# Reshaping a nanobody against a TetR-like domain

The target is a TetR-like C-terminal domain-containing protein from Micromonospora: TAWRDYARRHPGRYPAAQRVPDPADPEHVAAGRRALDTVYAILRGYGLTGDAAVDAARLFRSAVHGFITLEAAGGFGLPRGIDRSFDQLVAALDTAYRDWRS

The starting binder is a 123-residue nanobody: QVQLVETGGGLVQAGGSLRLSCVASGGSDVILRDGWFRQAPGKERDFVAGIYVLFGTTYYQDSVKGRFTISRDNAKNTVYLQMNSLKPEDTAVYYCKALAIRLPPRPGPYNVWGRGTLVTVSS

A model of the two together, with the target as the first chain:
């Protein structure tokens, strides 16, 4: 509901917390690179490497970014439910990655 | 397993500031989300602020927005809570919490809590 209300007031825009970072900031670029490297390190731990890891990395990034975007739009201030939901999102990714190449 | 230790608590007058730190140690585990929670005497532990480590995105309980700032130094594996314009109702034990994943991920993602640090805000 809050996300829908925000979208109506700001057509074609997402909340500021989900904005794409300034690509010209060198520290921001370096942080994005470190985050991507970290995702691939996690996937290697599941045995996912090379081209096979690309789809797995896209799943990770899409799921987490989507969660953050929806949280920003609809629900700051409900930390128990939101914290638990993020825990479950990560648990679901864990399950998917264990079965990705089984 | 990651272990969390909070520091920086103490006694401060209303209107004052404190900075809490939470240092994470222990192996090669990756922290995905850090948060600060607090527990006032006789109350349940409540969310204060959080940060999604890989994205740098922060979020706050409404009652602390504009007064508290969460930040992270990834090189030091340390999350901070800058608390400004403190009020007596901010008096609580403050805990940090991390959601982490092992490398390799066995058995899988887990949460860990620090022991807490006491913040007392006097009138």

Numbering is sequential along each chain, with no antibody scheme. All structures and binding effects are computed, not measured.

The site is helical, with a hydrophobic surface formed by the target's I42, F60, V64, F67, I68, F86 and V90, alongside its acidic E71, D83, D87 and D94. All three of the binder's CDR loops reach it. Each candidate is built on, and compared with, the best design so far, called the reference. Replacements are always in the binder.

## V30I/N111G

For V30I/N111G, the model expects binding to hold. In a different pose, the larger I30 of CDR1 keeps the target's I42 and trades T38 for F60. Glycine at CDR3 position 111 loses the hydrogen bond to the target's D87. The starting design remains the reference.

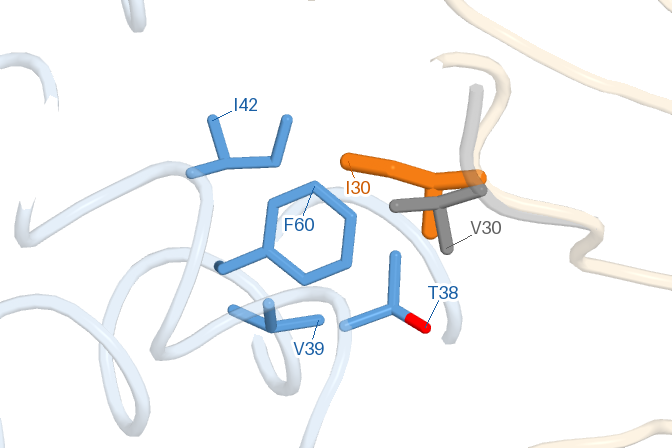
V30I near target T38, I42 and F60, with the old binder laid onto the new pose, the old side chain gray, the new one orange and target residues blue. Each close-up shows one of several predicted models, with close polar atoms joined by dashes; a bond that most other predictions lack is treated as absent in the text.

## T57V/P109S

T57V/P109S behaves as a weaker binder in the prediction and is dropped. In CDR2, V57 keeps the target's I68 but loses A17. In CDR3, serine only grazes the target's V90 and D94, where proline's ring rested. The pose shifts and the binder's Y59 leaves the target's E71, suggesting a looser fit overall.

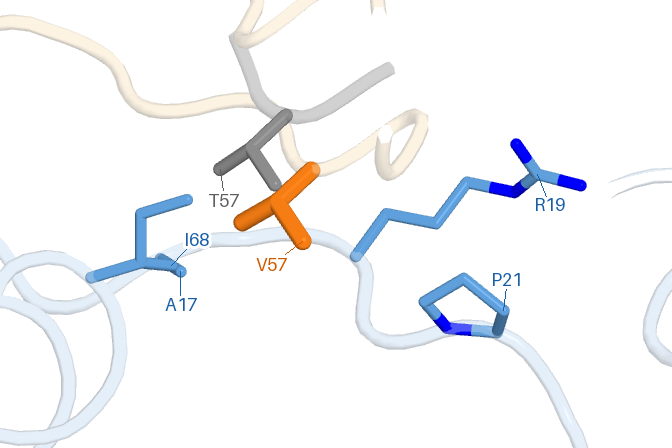
T57V with target A17, R19, P21 and I68.

## L103K/P109K

The predicted affinity of L103K/P109K is far below the reference's. No reliable pose emerges. These CDR3 positions previously met the target's I42 and V90, respectively, and charged lysines probably suit such nonpolar neighbors poorly.

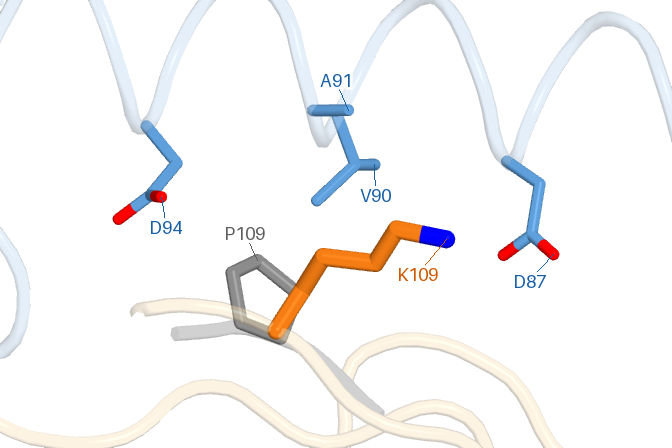
P109K with target D87, V90, A91 and D94.

## L32A/L54I/T57I/L103E

As for L32A/L54I/T57I/L103E, the binder is predicted to bind much worse. The model cannot place it with confidence. Alanine shortens a CDR1 side chain that reached the target's F60 and V90, the isoleucines reshape CDR2, and glutamate puts charge where leucine met the target's I42. Any could contribute.

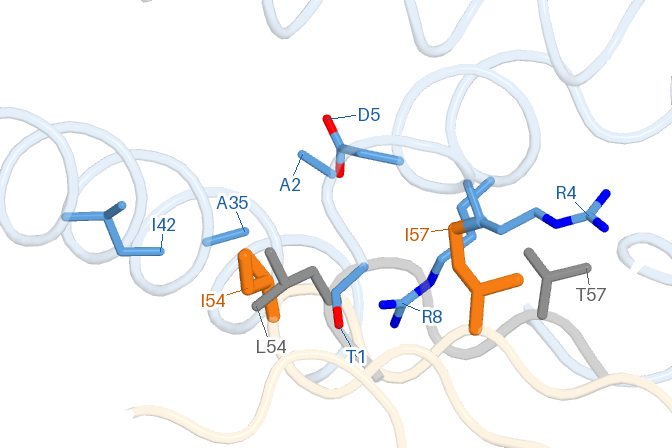
L54I/T57I with target residues including R4, D5, A35 and I42.

## V30I/L99R/I101V/G108S

With V30I/L99R/I101V/G108S, the model suggests the binder may well bind far less avidly. Its pose is uncertain. One suspect is arginine at CDR3 position 99, where leucine lay against the target's hydrophobic F86 and V90, but its effect is not isolated.

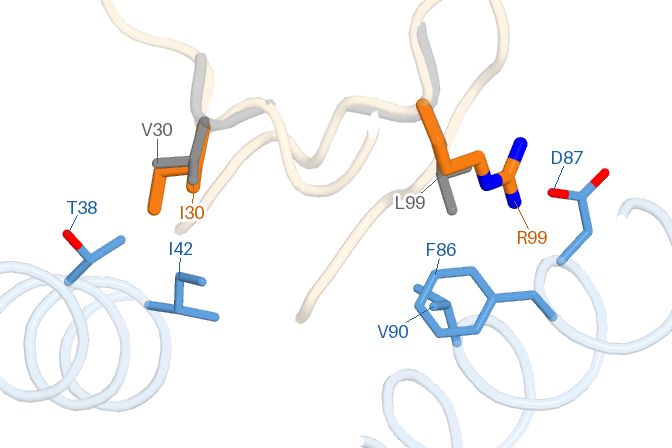
L99R and V30I laid onto the earlier pose, with target T38, I42, F86 and V90.

## Y52L/N111H

For Y52L/N111H, the model expects binding to fall. In CDR2, Y52 lay against the target's F67, I68, E71 and F86 and hydrogen-bonded to E71. Leucine retains only I68 and F86. H111 still bonds to the target's D87, so losing tyrosine's ring and hydroxyl is the likelier cause, though the shifted pose also costs CDR1 and CDR3 contacts.

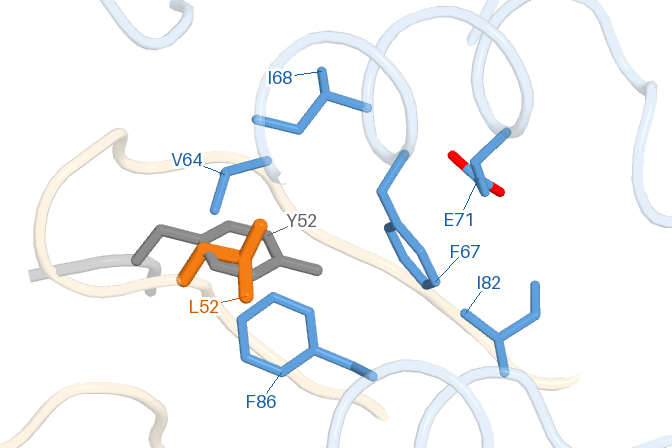
Y52L with target F67, I68, E71 and F86.

## P104A/N111D

P104A/N111D behaves as the reference's equal in the prediction and is not kept. A104 in CDR3 loses touch with the target's G45, and D111 replaces a hydrogen bond with a like charge near the target's D87. The pose shifts, but the contacts do not explain why these changes are tolerated.

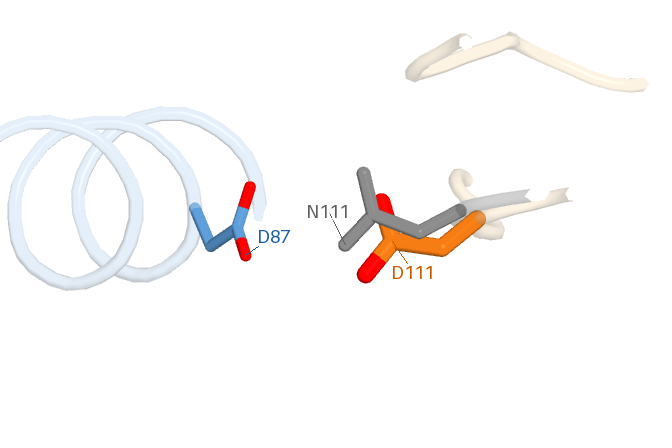
N111D beside target D87.

## R33Y/G56R/I101V/P107V

The predicted affinity of R33Y/G56R/I101V/P107V is higher, and it becomes the reference. In CDR1, Y33 gives up a salt bridge to the target's D83 but still lies against D83 and F86. In CDR2, R56 reaches the target's A31, where glycine had no steady contact.

In CDR3, V101 and V107 only brush the target's I42 and R98, and position 107 loses its backbone hydrogen bond. The shifted pose also brings the binder's F55 onto the target's F60. Better CDR2 packing may outweigh the losses, but no single replacement can take the credit.

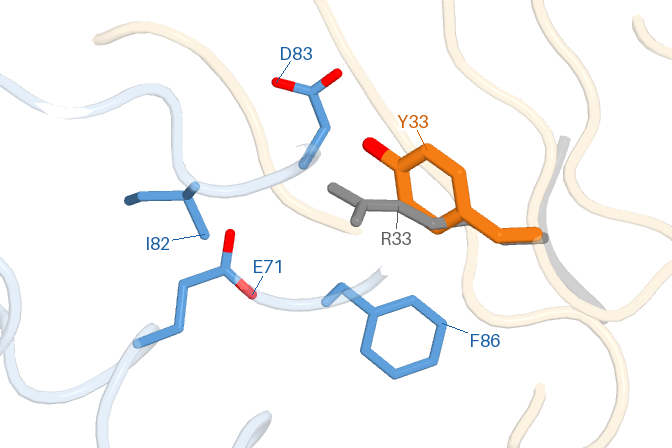
R33Y with target E71, I82, D83 and F86.

## Y33R/Y52L/R56E/P109L

As for Y33R/Y52L/R56E/P109L, the binder ends up far worse in the model. L52 keeps only the target's I68, E56 loses A31, and the binder's F55 slips off F60 as the pose moves. R33 gains a salt bridge to the target's E71, and L109 gains backbone hydrogen bonds to Y46 and D94. These apparently cannot make up for the lost packing.

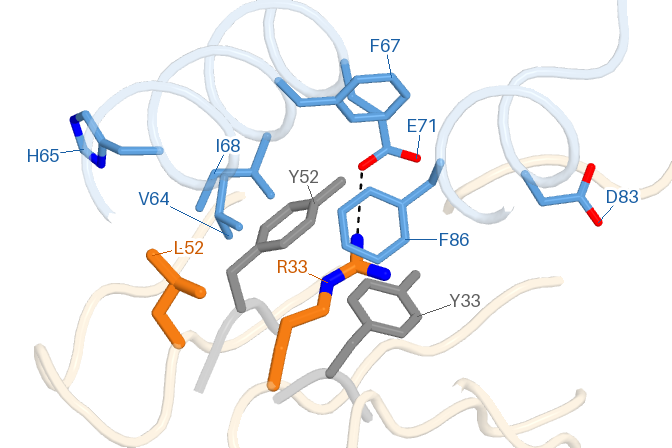
Y52L and Y33R with target F67, I68, E71, D83 and F86.

## T57I/P104Y

With T57I/P104Y, the binder may well bind much less avidly, and the model finds no dependable pose. Both side chains grow, one beside the target's I68 and the other near G45. Crowding or a changed loop shape is plausible.

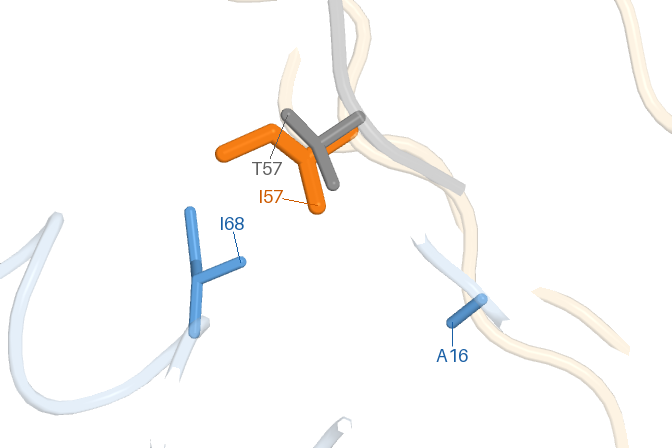
T57I laid onto the earlier pose, with target A16 and I68.

## L32I/Y33Q/Y52H/F55L

For L32I/Y33Q/Y52H/F55L, the model expects binding to fall steeply. No trustworthy pose remains. The binder's Y33, Y52 and F55 together covered the target's F60, V64, F67, I68 and F86. Smaller or more polar side chains probably cover that surface less well.

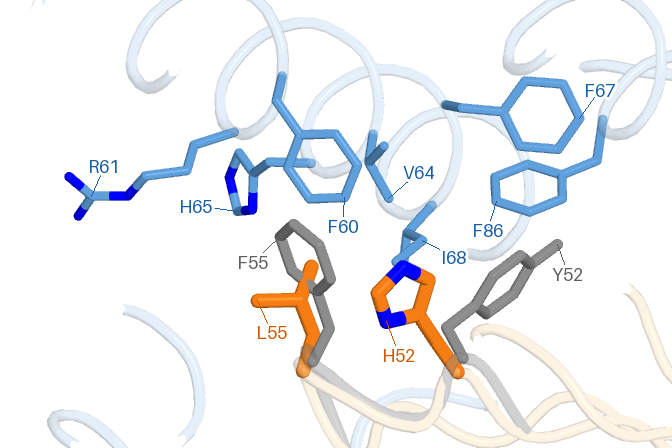
F55L and Y52H laid onto the earlier pose, with target F60, V64, F67, I68 and F86.

## L32F/Y59F

L32F/Y59F behaves much like the reference in the prediction and is not adopted. F32 adds the target's I42 and F60 to its contact with V90. In CDR2, F59 adds the target's I68 and A72 to E71. Wider contact does not guarantee better predicted binding.

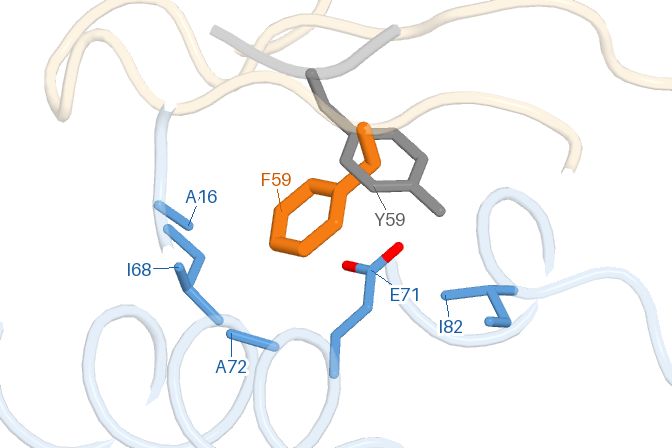
Y59F with target I68, E71 and A72.

## T58Q/P104N/P109A/N111H

The predicted affinity of T58Q/P104N/P109A/N111H is far lower. Its placement is unreliable. T58 in CDR2 had no steady target contact, whereas P109 rested on the target's V90 and D94. Removing prolines may also loosen CDR3, although the earlier P104A candidate held level.

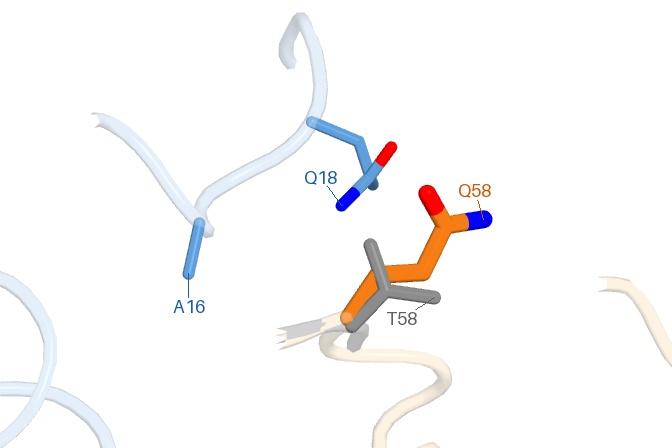
T58Q laid onto the earlier pose, with target A16 and Q18.

## S28T/Y59N

As for S28T/Y59N, the binder is predicted to bind better, and both replacements enter the reference. N59 stays against the target's E71 and adds a hydrogen bond, as suits an amide facing a carboxylate. CDR1 position 28 has no steady contact before or after, so N59 is the likelier contributor.

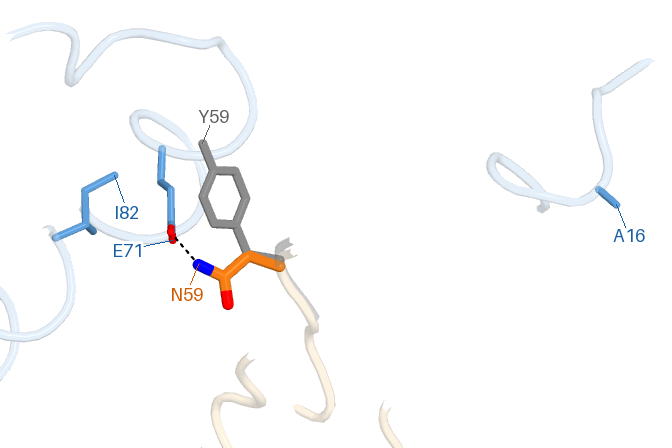
Y59N with target A16, E71 and I82.

## N59D/P109Y

With N59D/P109Y, the binder may well bind far less avidly. The model settles on no convincing pose. Aspartate replaces a hydrogen-bond donor with a negative charge facing the target's E71, while tyrosine adds bulk by V90 and D94. Either could be disruptive.

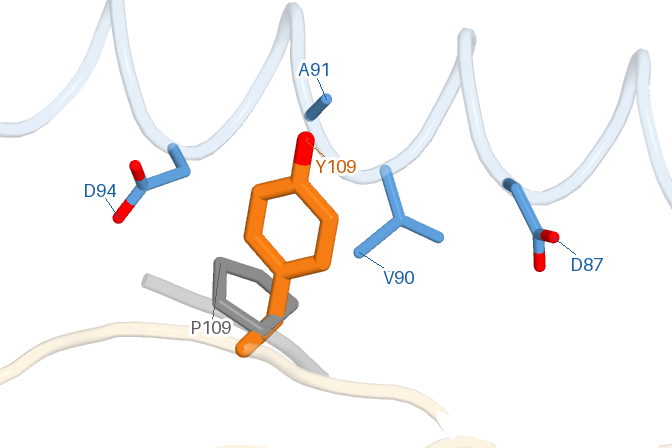
P109Y laid onto the earlier pose, with target D87, V90, A91 and D94.

## Y52W/L54R

For Y52W/L54R, the model expects binding to drop sharply. The pose is again in doubt. Tryptophan is bulkier and lacks tyrosine's hydroxyl for the target's E71. Arginine brings charge where leucine nestled against the target's A35, T38 and F60, probably a poor match.

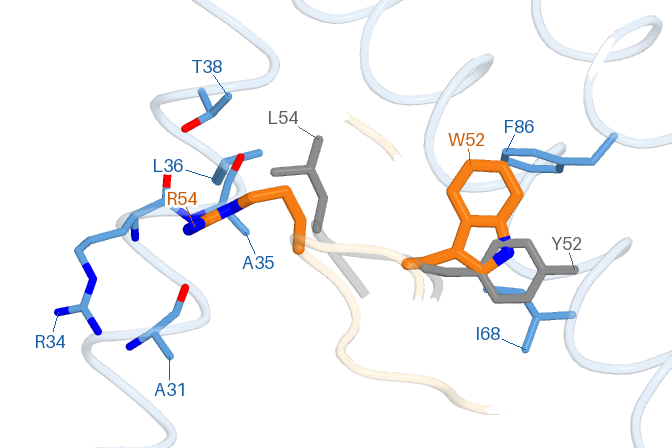
Y52W/L54R laid onto the earlier pose, with target A35, T38, I68 and F86.

## V30I/R56G/N59Y/G108S

V30I/R56G/N59Y/G108S behaves as a much weaker binder in the prediction. G56 loses the target's A31, Y59 loses the hydrogen bond to E71, and the binder's F55 leaves F60. I30 keeps valine's partners and S108 stays marginal, so undoing the earlier CDR2 replacements is the likelier cause.

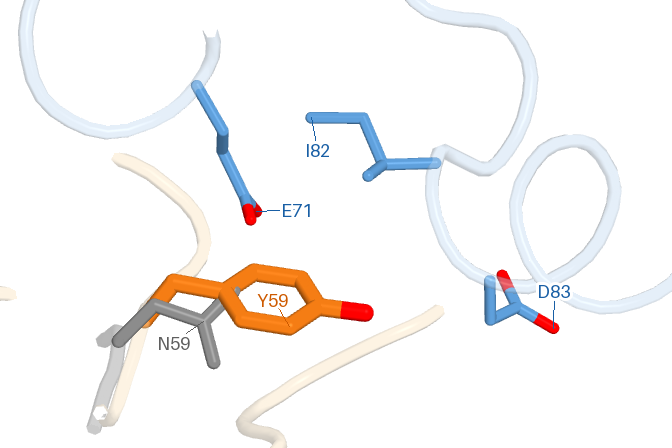
N59Y with target E71, I82 and D83.

## F55Y/R106Y

The predicted affinity of F55Y/R106Y is far below the reference's. Y55 retains the target's V64 and I68 but loses F60, R61 and H65. The binder's R56 also leaves the target's A31 and sits near the like-charged R34. CDR3 position 106 only skims the target either way, suggesting that the added hydroxyl at 55 fits poorly.

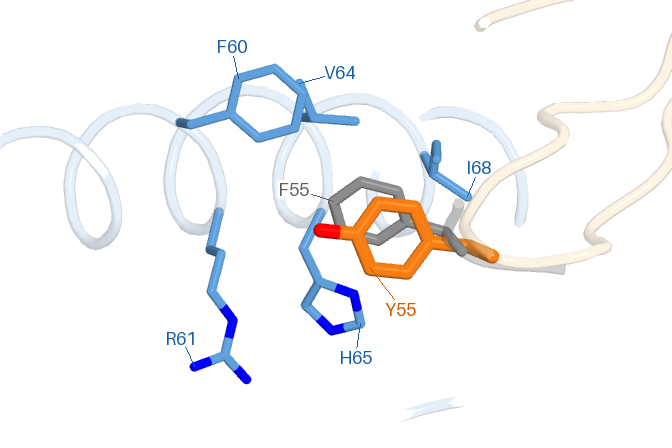
F55Y with target F60, R61, V64, H65 and I68.

## V30I/N111S

As for V30I/N111S, the binder ends up binding better in the model and becomes the reference. I30 keeps the target's T38 and I42. S111 gives up the hydrogen bond to the target's D87, while the binder's L99 gains contact with D87 and its K97 with D83. A smaller residue may let CDR3 settle closer, but the similar V30I/N111G only held level on the starting design, so context may matter.

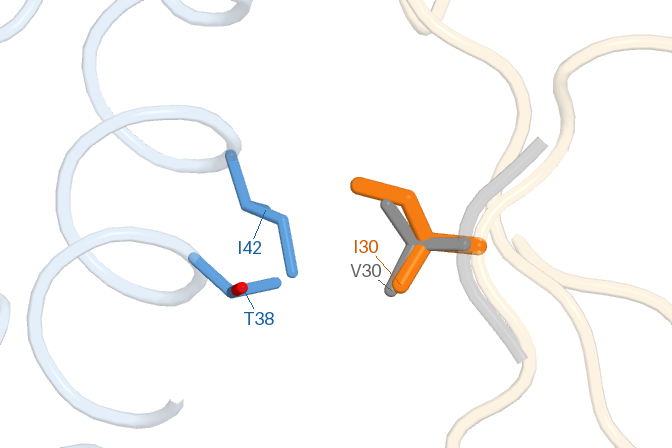
V30I with target T38 and I42.

## The resulting design

The best design carries S28T/V30I/R33Y/G56R/Y59N/I101V/P107V/N111S. It is predicted to bind far better than the start, with a confidently modelled interface.

Its sequence is: QVQLVETGGGLVQAGGSLRLSCVASGGTDIILYDGWFRQAPGKERDFVAGIYVLFRTTNYQDSVKGRFTISRDNAKNTVYLQMNSLKPEDTAVYYCKALAVRLPPRVGPYSVWGRGTLVTVSS

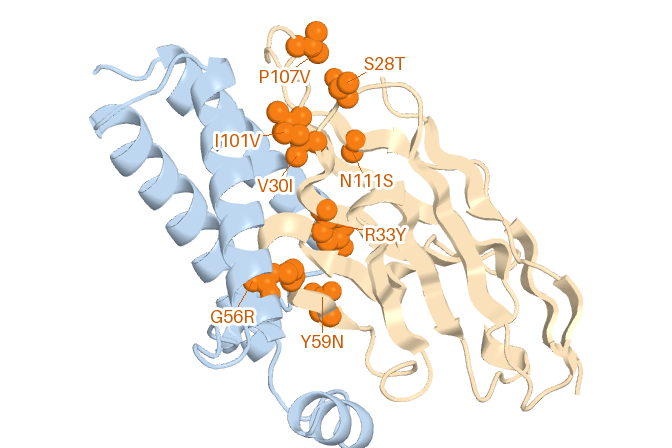
The final complex, with the target pale blue, the binder pale orange and side chains that differ from the start as orange spheres.

## What this target wants

The predictions favor an aromatic and hydrophobic core in CDR2. The binder's Y52 covers the target's F67, I68 and F86 while hydrogen-bonding to E71, L54 fits against A35, T38 and F60, and F55 spans F60, V64 and I68. Every candidate altering these binder positions is predicted to bind worse, though always with other replacements present.

Around that core, the predictions favor the binder's I30 and L103 against the target's I42, Y33 against F86, and L32, L99 and P109 against V90. Polar groups suit specific partners: the binder's N59 hydrogen-bonds to the target's E71, R56 to H28, and K97 forms salt bridges with D83 and D87. Position 111 can be small and need not bond to the target.

The predictions argue against charge at binder positions 54, 99 and 103, an acid at 59, a hydroxyl at 55, and replacing T57 or P109. Since replacements were tested in groups, each of these preferences remains an inference.